# Designing a minibinder against a Streptomyces DUF4440 protein

The target is a DUF4440 domain-containing protein from Streptomyces.

Target sequence: MTAADTTSVTEEVLAFEDRRWQALIAQDIGTLRSLFDEELSYTHSNGLVDTAASYLGSLEAGTVRYVAVDRSDTRVTVYGPTSIVTGEARISAELNGDVIEIRSRYSAVWTTANGTWRFICWHASPVLAS

Starting binder sequence: SRRRRRLLAAMAIAIRILRALFRAMKRKVERGRERGEDGSSPEARRDEQLLDEIQNLYIEYVYRLDKAKRQ

Predicted structure:
């Protein structure tokens, strides 16, 4: 893989990560379903784990509504068909009618191994106030 | 079942308490920020940490109750 190829893949996966966030904020379940791998493992910053189906179900039920995200310190590592996006996210969401703010460090994993880009893993840890 | 229903009701009560604590603590932290208080003081750090802890519990209980209701 050449340096130009890595740059192109990096730009693509970042565009898909951005598309995922925009779909979350827009409550666009159809787009999210098309992006999610069937075997998606989604670990929230508090250690709760979702599958693709259970995460989409929570979004459809209105349990959580994403309002905004601010991402920083973004890095992409390319491993053949798979890319790992890491960074910090400050997430604003509505939960049960309350606005919550979550600061996390995350790993988001995308792959083209099964065709188009699919989201296969999210894992976040809290960034605590210190 | 009666046992499941009692458990769900107990969780709902816990959520109401957590929500009240969350809202009170959030307001305290926000008022401090609005007054331009230095967030590095020991009190400000303790308040923000407590807010984070209450928020995490509140999120957890709301999420678990919602999932339990849908099973």
């Amino acid at each position: 893989m050449t340096a130009a190829d890595t740059t192109s893949v990096t730009e693509e996966v970042l565009a898909f990560e951005d598309r995922r966030w925009q779909a979350l904020i827009a409550q666009d379940i159809g787009t999210l379903r098309s992006l999610f791998d069937e075997e998606l493992s989604y670990t929230h910053s508090n250690g709760l784990v979702d599958t693709a189906a259970s995460y989409l179900g929570s979004l459809e039920a209105g349990t959580v509504r994403y309002v905004a995200v601010d991402r920083s310190d973004t890095r992409v590592t390319v491993y053949g068909p798979t890319s790992i996006v890491t960074g910090e996210a400050r997430i604003s969401a509505e939960l049960n009618g309350d606005v919550i703010e979550i600061r996390s460090r995350y790993s988001a994993v995308w792959t083209t191994a099964n065709g188009t880009w699919r989201f296969i893993c999210w894992h976040a840890s809290p960034v605590l106030a210190s | 079942s009666r046992r499941r229903r009692r458990l769900l009701a107990a969780m709902a009560i816990a959520i109401r308490i957590l929500r009240a604590l969350f809202r009170a603590m959030k307001r305290k932290v926000e008022r401090g920020r609005e007054r331009g208080e230095d967030g590095s003081s020991p009190e400000a750090r303790r308040d923000e940490q407590l807010l984070d802890e209450i928020q995490n519990l509140y999120i957890e209980y709301v999420y678990r109750l919602d999932k339990a209701k849908r099973q």

All structures and binding effects described here are computed, and none has been measured.

## 1. R45Q

Changing R45 to glutamine in the binder's second helix leaves predicted binding about the same. Neither side chain makes a lasting contact with the target, so removing the positive charge costs and gains little. The starting design remains the parent.

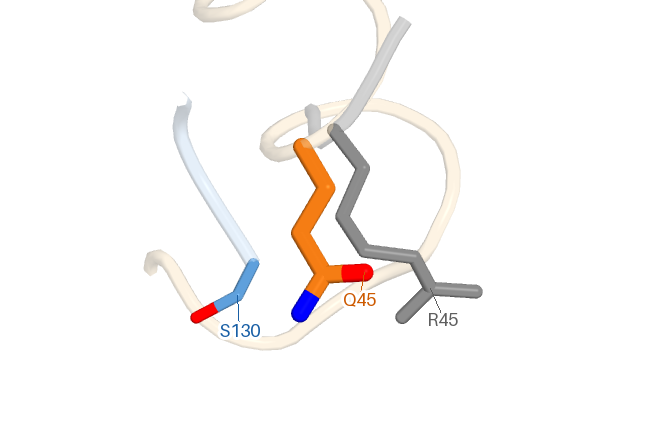
R45Q near the target's S130, with the old side chain in gray, the new one in orange and target residues in blue. Only one of the repeated predictions is pictured each time, with dashes for its possible hydrogen bonds; the text follows the consensus of the predictions, so the two can differ.

## 2. R19K

With R19K, in the binder's first helix, the modelled interaction gets stronger. The arginine only grazes the target's N96 and D98. The lysine donates a hydrogen bond to the backbone of N96, lies against D98 and forms a salt bridge with it.

Both side chains are positive, so the gain probably comes from geometry: lysine's compact amino group seems to fit between these partners better than arginine's broad, flat guanidinium. This mutant becomes the parent.

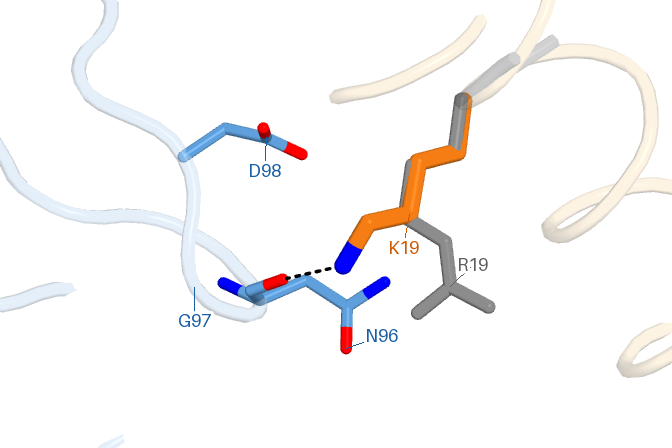
R19K beside the target's N96, G97 and D98.

## 3. E60L

E60L, in the second helix, makes no real difference to the prediction. The glutamate brushes N46 in a target loop, while the leucine rests against L48 on a target strand. Two leucines are a natural hydrophobic pairing, but a new contact does not always bring a gain. The parent keeps E60.

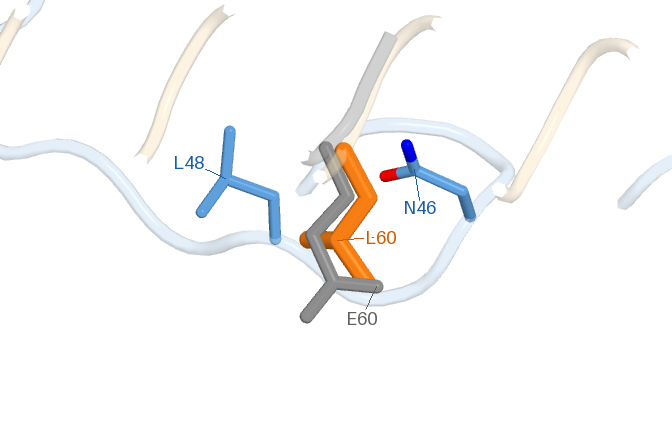
E60L with the target's N46 and L48.

## 4. K26W and E60Q

The mutant carrying K26W and E60Q comes out behind in the prediction. In the first helix, K26 donates a hydrogen bond to the backbone of the target's V99, whereas the tryptophan finds no stable partner. The binder's nearby R23 also stops leaning on the target's D98. In the second helix, Q60 trades the glutamate's light touch on target N46 for contact with L48.

Leucine at 60 made a similar trade without harm, so K26W is the likelier cause, though the pair does not isolate it. A rigid indole is a poor substitute for a flexible lysine reaching toward a backbone carbonyl. Neither change is kept.

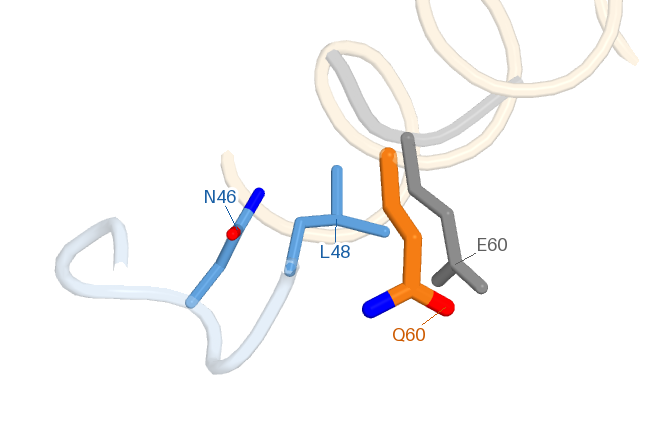
E60Q with the target's N46 and L48.

## 5. R45M and Y58M

Together, R45M and Y58M are predicted to impair binding. Both lie in the second helix. In this parent R45 touches the target's S130, and methionine does the same. The larger difference is at 58, where tyrosine lies against the target's L95, N96 and D98 and hydrogen bonds to N96 and D98. Methionine retains only the L95 contact. Binder R23 also loses its packing against target D98, as does V-shaped neighbouring surface at I102, which binder I59 no longer touches.

Methionine can cover a hydrophobic patch but has no hydroxyl to offer polar partners. That probably explains the loss, although the two changes were only tested together. The parent stays as it is.

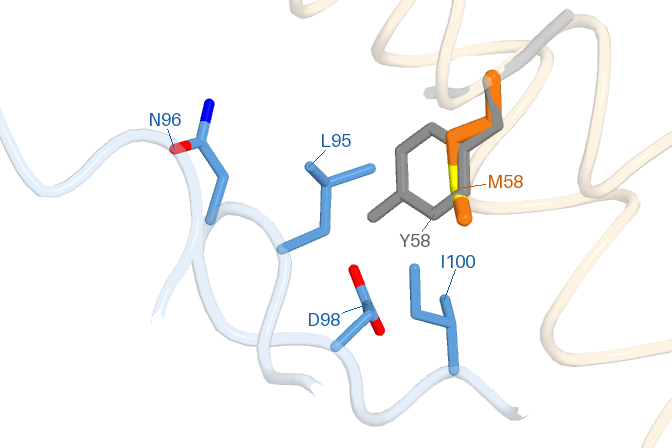
Y58M among the target's L95, N96, D98 and I100.

## 6. Y63D

Y63D leaves the modelled interaction about as strong as before. This second-helix tyrosine covers the target's H44, L48 and L95. Aspartate keeps only L48 and brings a negative charge close to the target's D50, while the binder's Y58 loses its hydrogen bond to target N96.

These contacts would suggest a penalty, so they do not explain the neutral result. The change is not carried forward.

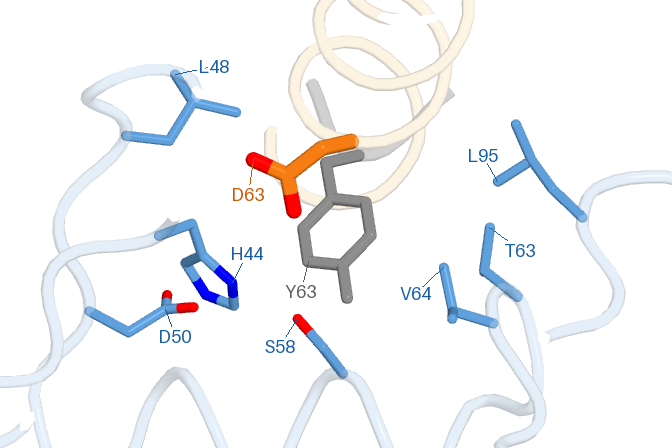
Y63D near the target's H44, L48, D50 and L95.

## 7. G39F

Putting phenylalanine in place of G39, in the loop between the binder's helices, has little predicted effect. Neither residue engages the target, so the large ring has no partner there. The binder's E60 picks up contact with target L48, with no clear benefit. The parent keeps its glycine.

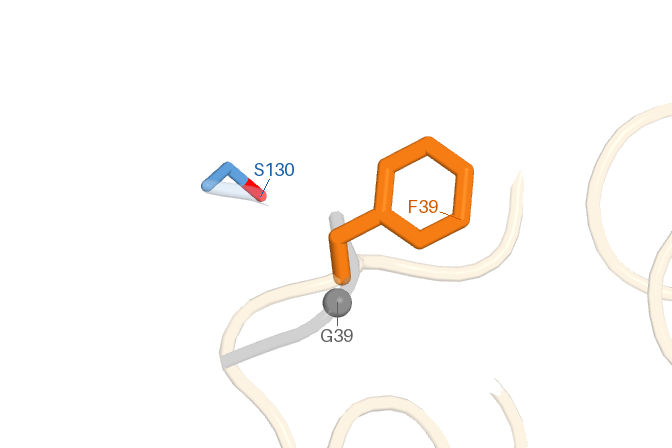
G39F with the target's S130.

## 8. V62L

The V62L mutant comes out level with the parent in the prediction. Valine, in the second helix, sits against the target's L95, and the longer leucine reaches N96 as well. Either aliphatic side chain appears to cover L95 adequately, and the extra reach toward a polar residue adds little. V62 stays.

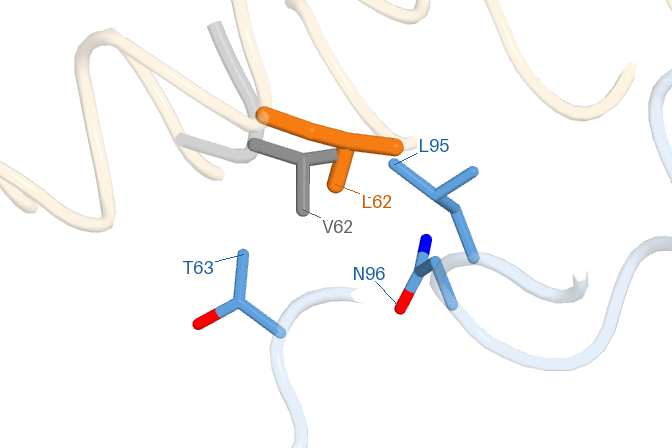
V62L next to the target's T63, L95 and N96.

## 9. E48A

Predicted binding is essentially unchanged by E48A, in the second helix. Glutamate and alanine both just skim the target's A129, which offers no charged side chain for a carboxylate to pair with. The parent is retained.

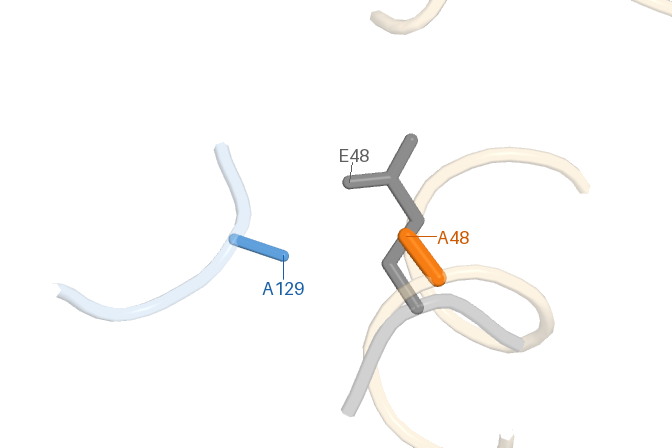
E48A beside the target's A129.

## 10. A20P

A20P, in the first helix, is predicted to improve binding. Neither alanine nor proline holds a contact with the target, so the contacts do not explain the gain.

Proline lacks a backbone NH and often bends a helix. It could adjust how the neighbouring K19 and R23 of the binder are presented, but that is a guess, and no general argument for prolines in helices. This mutant is the new parent, carrying R19K and A20P.

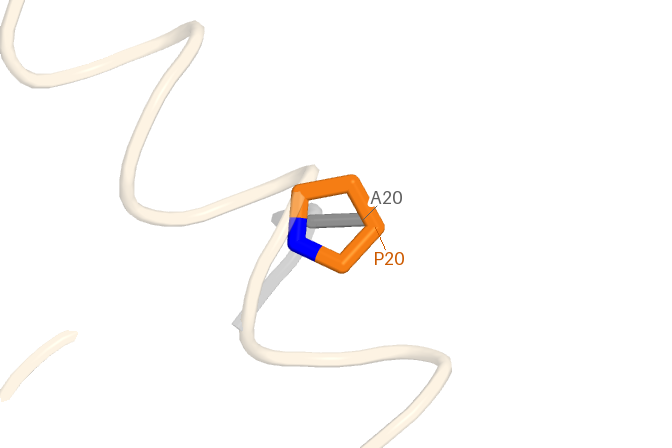
A20P, with no target residue close enough to be drawn.

## 11. R64Q

With R64Q, the modelled interaction holds roughly steady. In this parent the second-helix arginine has no persistent partner on the target, and glutamine only brushes the target's L48. The binder's adjacent Y63 loses contact with target H44, apparently at little cost. The change is dropped.

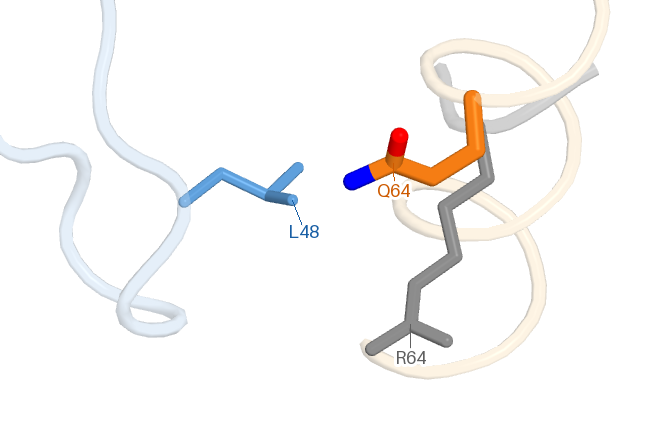
R64Q near the target's L48.

## 12. E48A

Made in the parent that carries P20, E48A again comes out even in the prediction. Here the glutamate makes no regular contact, and the alanine is at most lightly touching the target's A129. The same result in two backgrounds suggests that this side chain contributes little. E48 remains.

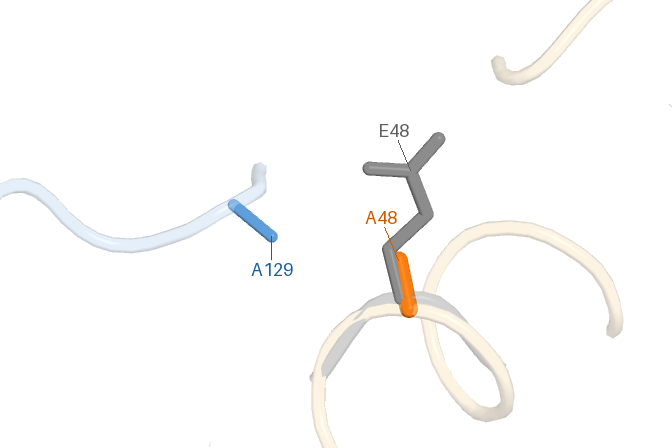
E48A with the target's A129.

## 13. D52M and I59V

Combining D52M and I59V, both in the second helix, makes the modelled interaction stronger. The aspartate only grazes the target's A129, while methionine settles against L128 in the same loop. A flexible, nonpolar side chain suits that leucine better than a short, charged one.

At 59, valine keeps the isoleucine's contacts with the target's L95 and I100 but gives up I102. Meanwhile binder N56 comes to rest on target N46, and binder E60 on target L48. The methionine may provide a new hydrophobic anchor, the smaller valine may let the helix sit closer, or both may help. The pair goes forward as the new parent.

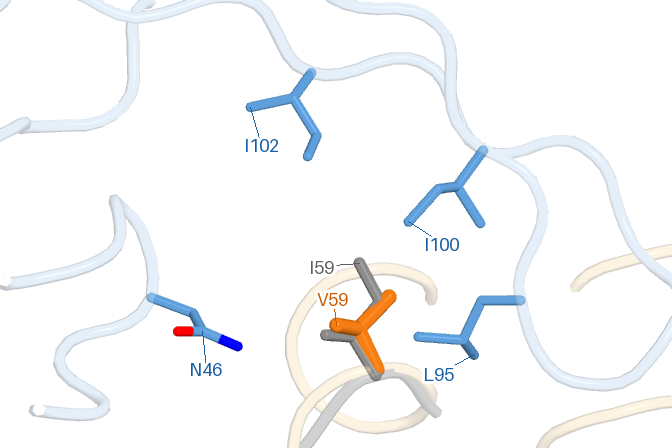
I59V among the target's N46, L95, I100 and I102.

## 14. Y61A and R64Q

Y61A with R64Q neither helps nor hurts predicted binding appreciably. Both are in the second helix. Position 61 stays clear of the target as tyrosine or alanine. R64 now lies against the target's L48, a contact that glutamine only faintly keeps, and the binder's Y58 gains contact with target L95. The ring at 61 therefore looks dispensable for the interface. The parent is unchanged.

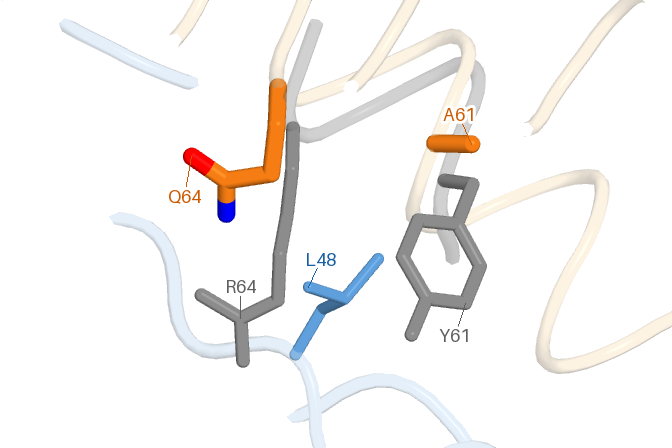
Y61A and R64Q with the target's L48.

## 15. K19H and Y58I

The mutant with K19H and Y58I comes out far behind in the prediction. Histidine at 19 still touches and hydrogen bonds to the target's N96 and D98, but the lysine's salt bridge to D98 is gone, as fits a mostly neutral side chain. Isoleucine at 58 loses the tyrosine's hydrogen bonds to those same residues and does not engage the target at all.

The binder's R23 and K26 also lose their hydrogen bonds to the target backbone at G97 and V99, and binder N56 leaves target N46. New contacts from binder Q55, V59 and E60 to target E101, I102 and N46, respectively, do not compensate. Altering both helices where they meet target D98 seems to loosen the whole polar network, though the blame cannot be divided between the changes. Both are discarded.

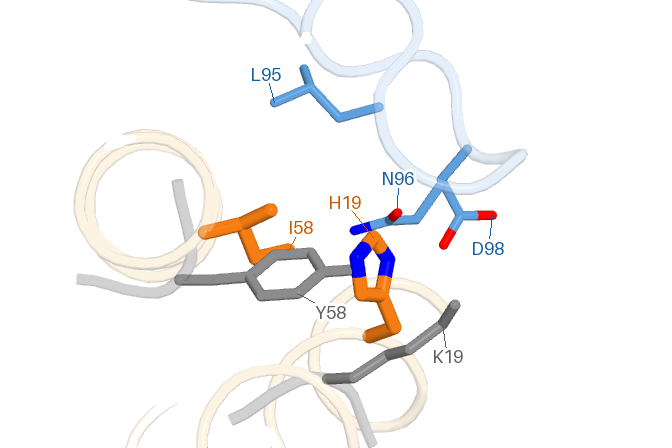
K19H and Y58I around the target's L95, N96 and D98.

## 16. Y63V

For Y63V, the prediction is a near tie with the parent. Tyrosine spans the target's H44, L48, T63 and V64, while valine reaches only L48. The binder's Y58 gains contact with target L95. As with aspartate earlier, a much smaller side chain is tolerated, which suggests that the ring's broad footprint matters less than it appears to. Y63 is retained.

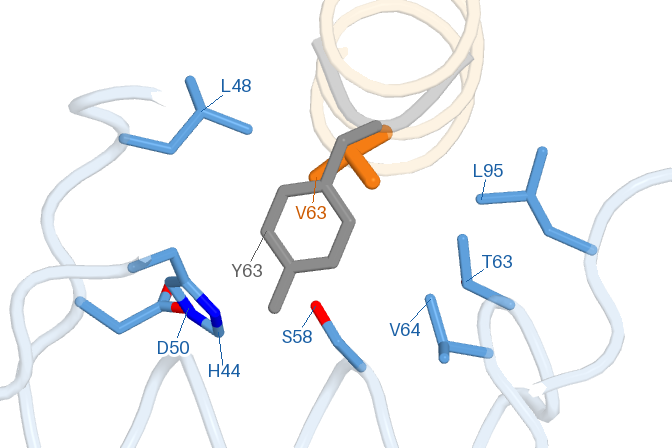
Y63V near the target's H44, L48, T63 and V64.

## 17. V59Y and Y63I

With V59Y and Y63I, the modelled interaction gets much weaker. Valine at 59 nestles against the target's L95 and I100. Tyrosine leaves L95, spreads over N46, V64, I100 and I102, and hydrogen bonds to H44. Isoleucine at 63 keeps the target's L48 and V64 but loses H44 and T63.

Elsewhere, binder Y58 gains contact with target L95, and binder D66 and K67 gain hydrogen bonds to target S58 and the V49 backbone. However, the binder loses the K19 salt bridge to target D98, the R23 hydrogen bond to target G97 and the N56 contact with target N46.

Since position 63 tolerated aspartate and valine, V59Y is the main suspect, although it was not tested alone. Its bulk may shift the binder enough to strain the contacts around target D98. Neither change is kept.

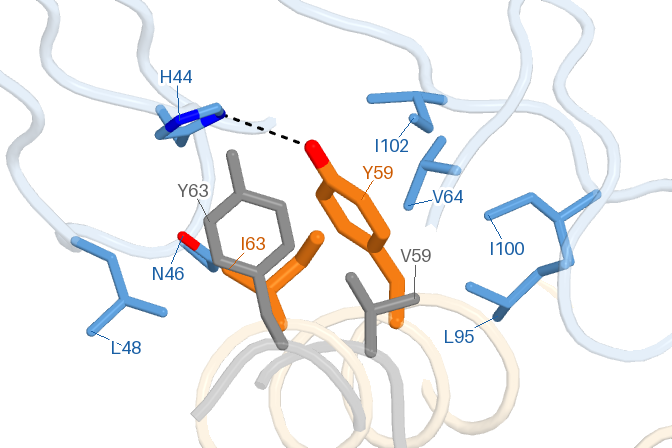
V59Y and Y63I among the target's H44, N46, L48, V64, L95, I100 and I102.

## The best design and what the target wants

The best design is mutant 13, which carries R19K, A20P, D52M and I59V. It comes out far ahead of the starting design in the prediction, with a confidently modelled interface.

Final binder sequence: SRRRRRLLAAMAIAIRILKPLFRAMKRKVERGRERGEDGSSPEARRDEQLLMEIQNLYVEYVYRLDKAKRQ

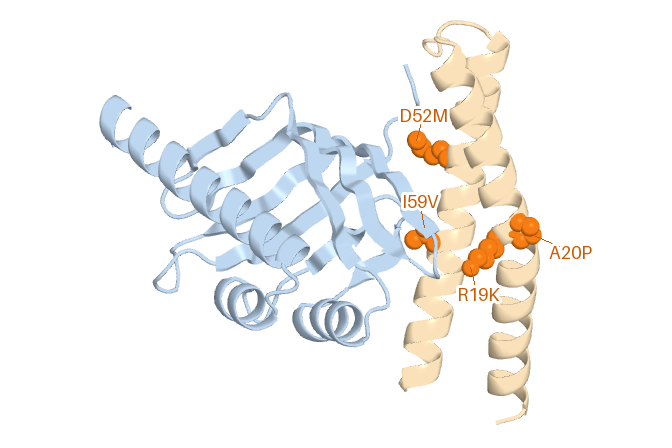
The final complex, with the target in pale blue, the binder in pale orange and the side chains that differ from the start as orange spheres.

Above all, the predictions favor a polar network around the target's N96 to V99. Binder K19 and R23 form salt bridges with D98, and K19, R23 and K26 hydrogen bond to the backbone of N96, G97 and V99, respectively. Long, positive side chains suit these positions, with lysine preferred over arginine at 19. From the other helix, Y58 supplies a ring and a hydroxyl that engage target N96 and D98. Proline at 20 is also favored, for reasons the contacts leave open.

Beside this network, the predictions favor modest aliphatic side chains on the target's hydrophobic strands: valine at 59 against L95 and I100, and valine or leucine at 62 against L95. Methionine at 52 covers target L128, though its benefit cannot be separated from that of V59. Binder F22, Q55, D66, K67 and R70 also contact the target but were never varied. Positions 39, 45, 48, 60, 61, 63 and 64 each tolerated substitution with little predicted effect.

The changes to avoid are those found in the weaker mutants: losing the lysine at 19 or 26, replacing Y58 with a purely nonpolar side chain, or putting a bulky aromatic at 59. Each came paired with another change, so these warnings are inferences, but every mutant predicted to bind more weakly also lost some of its hold on the target's D98.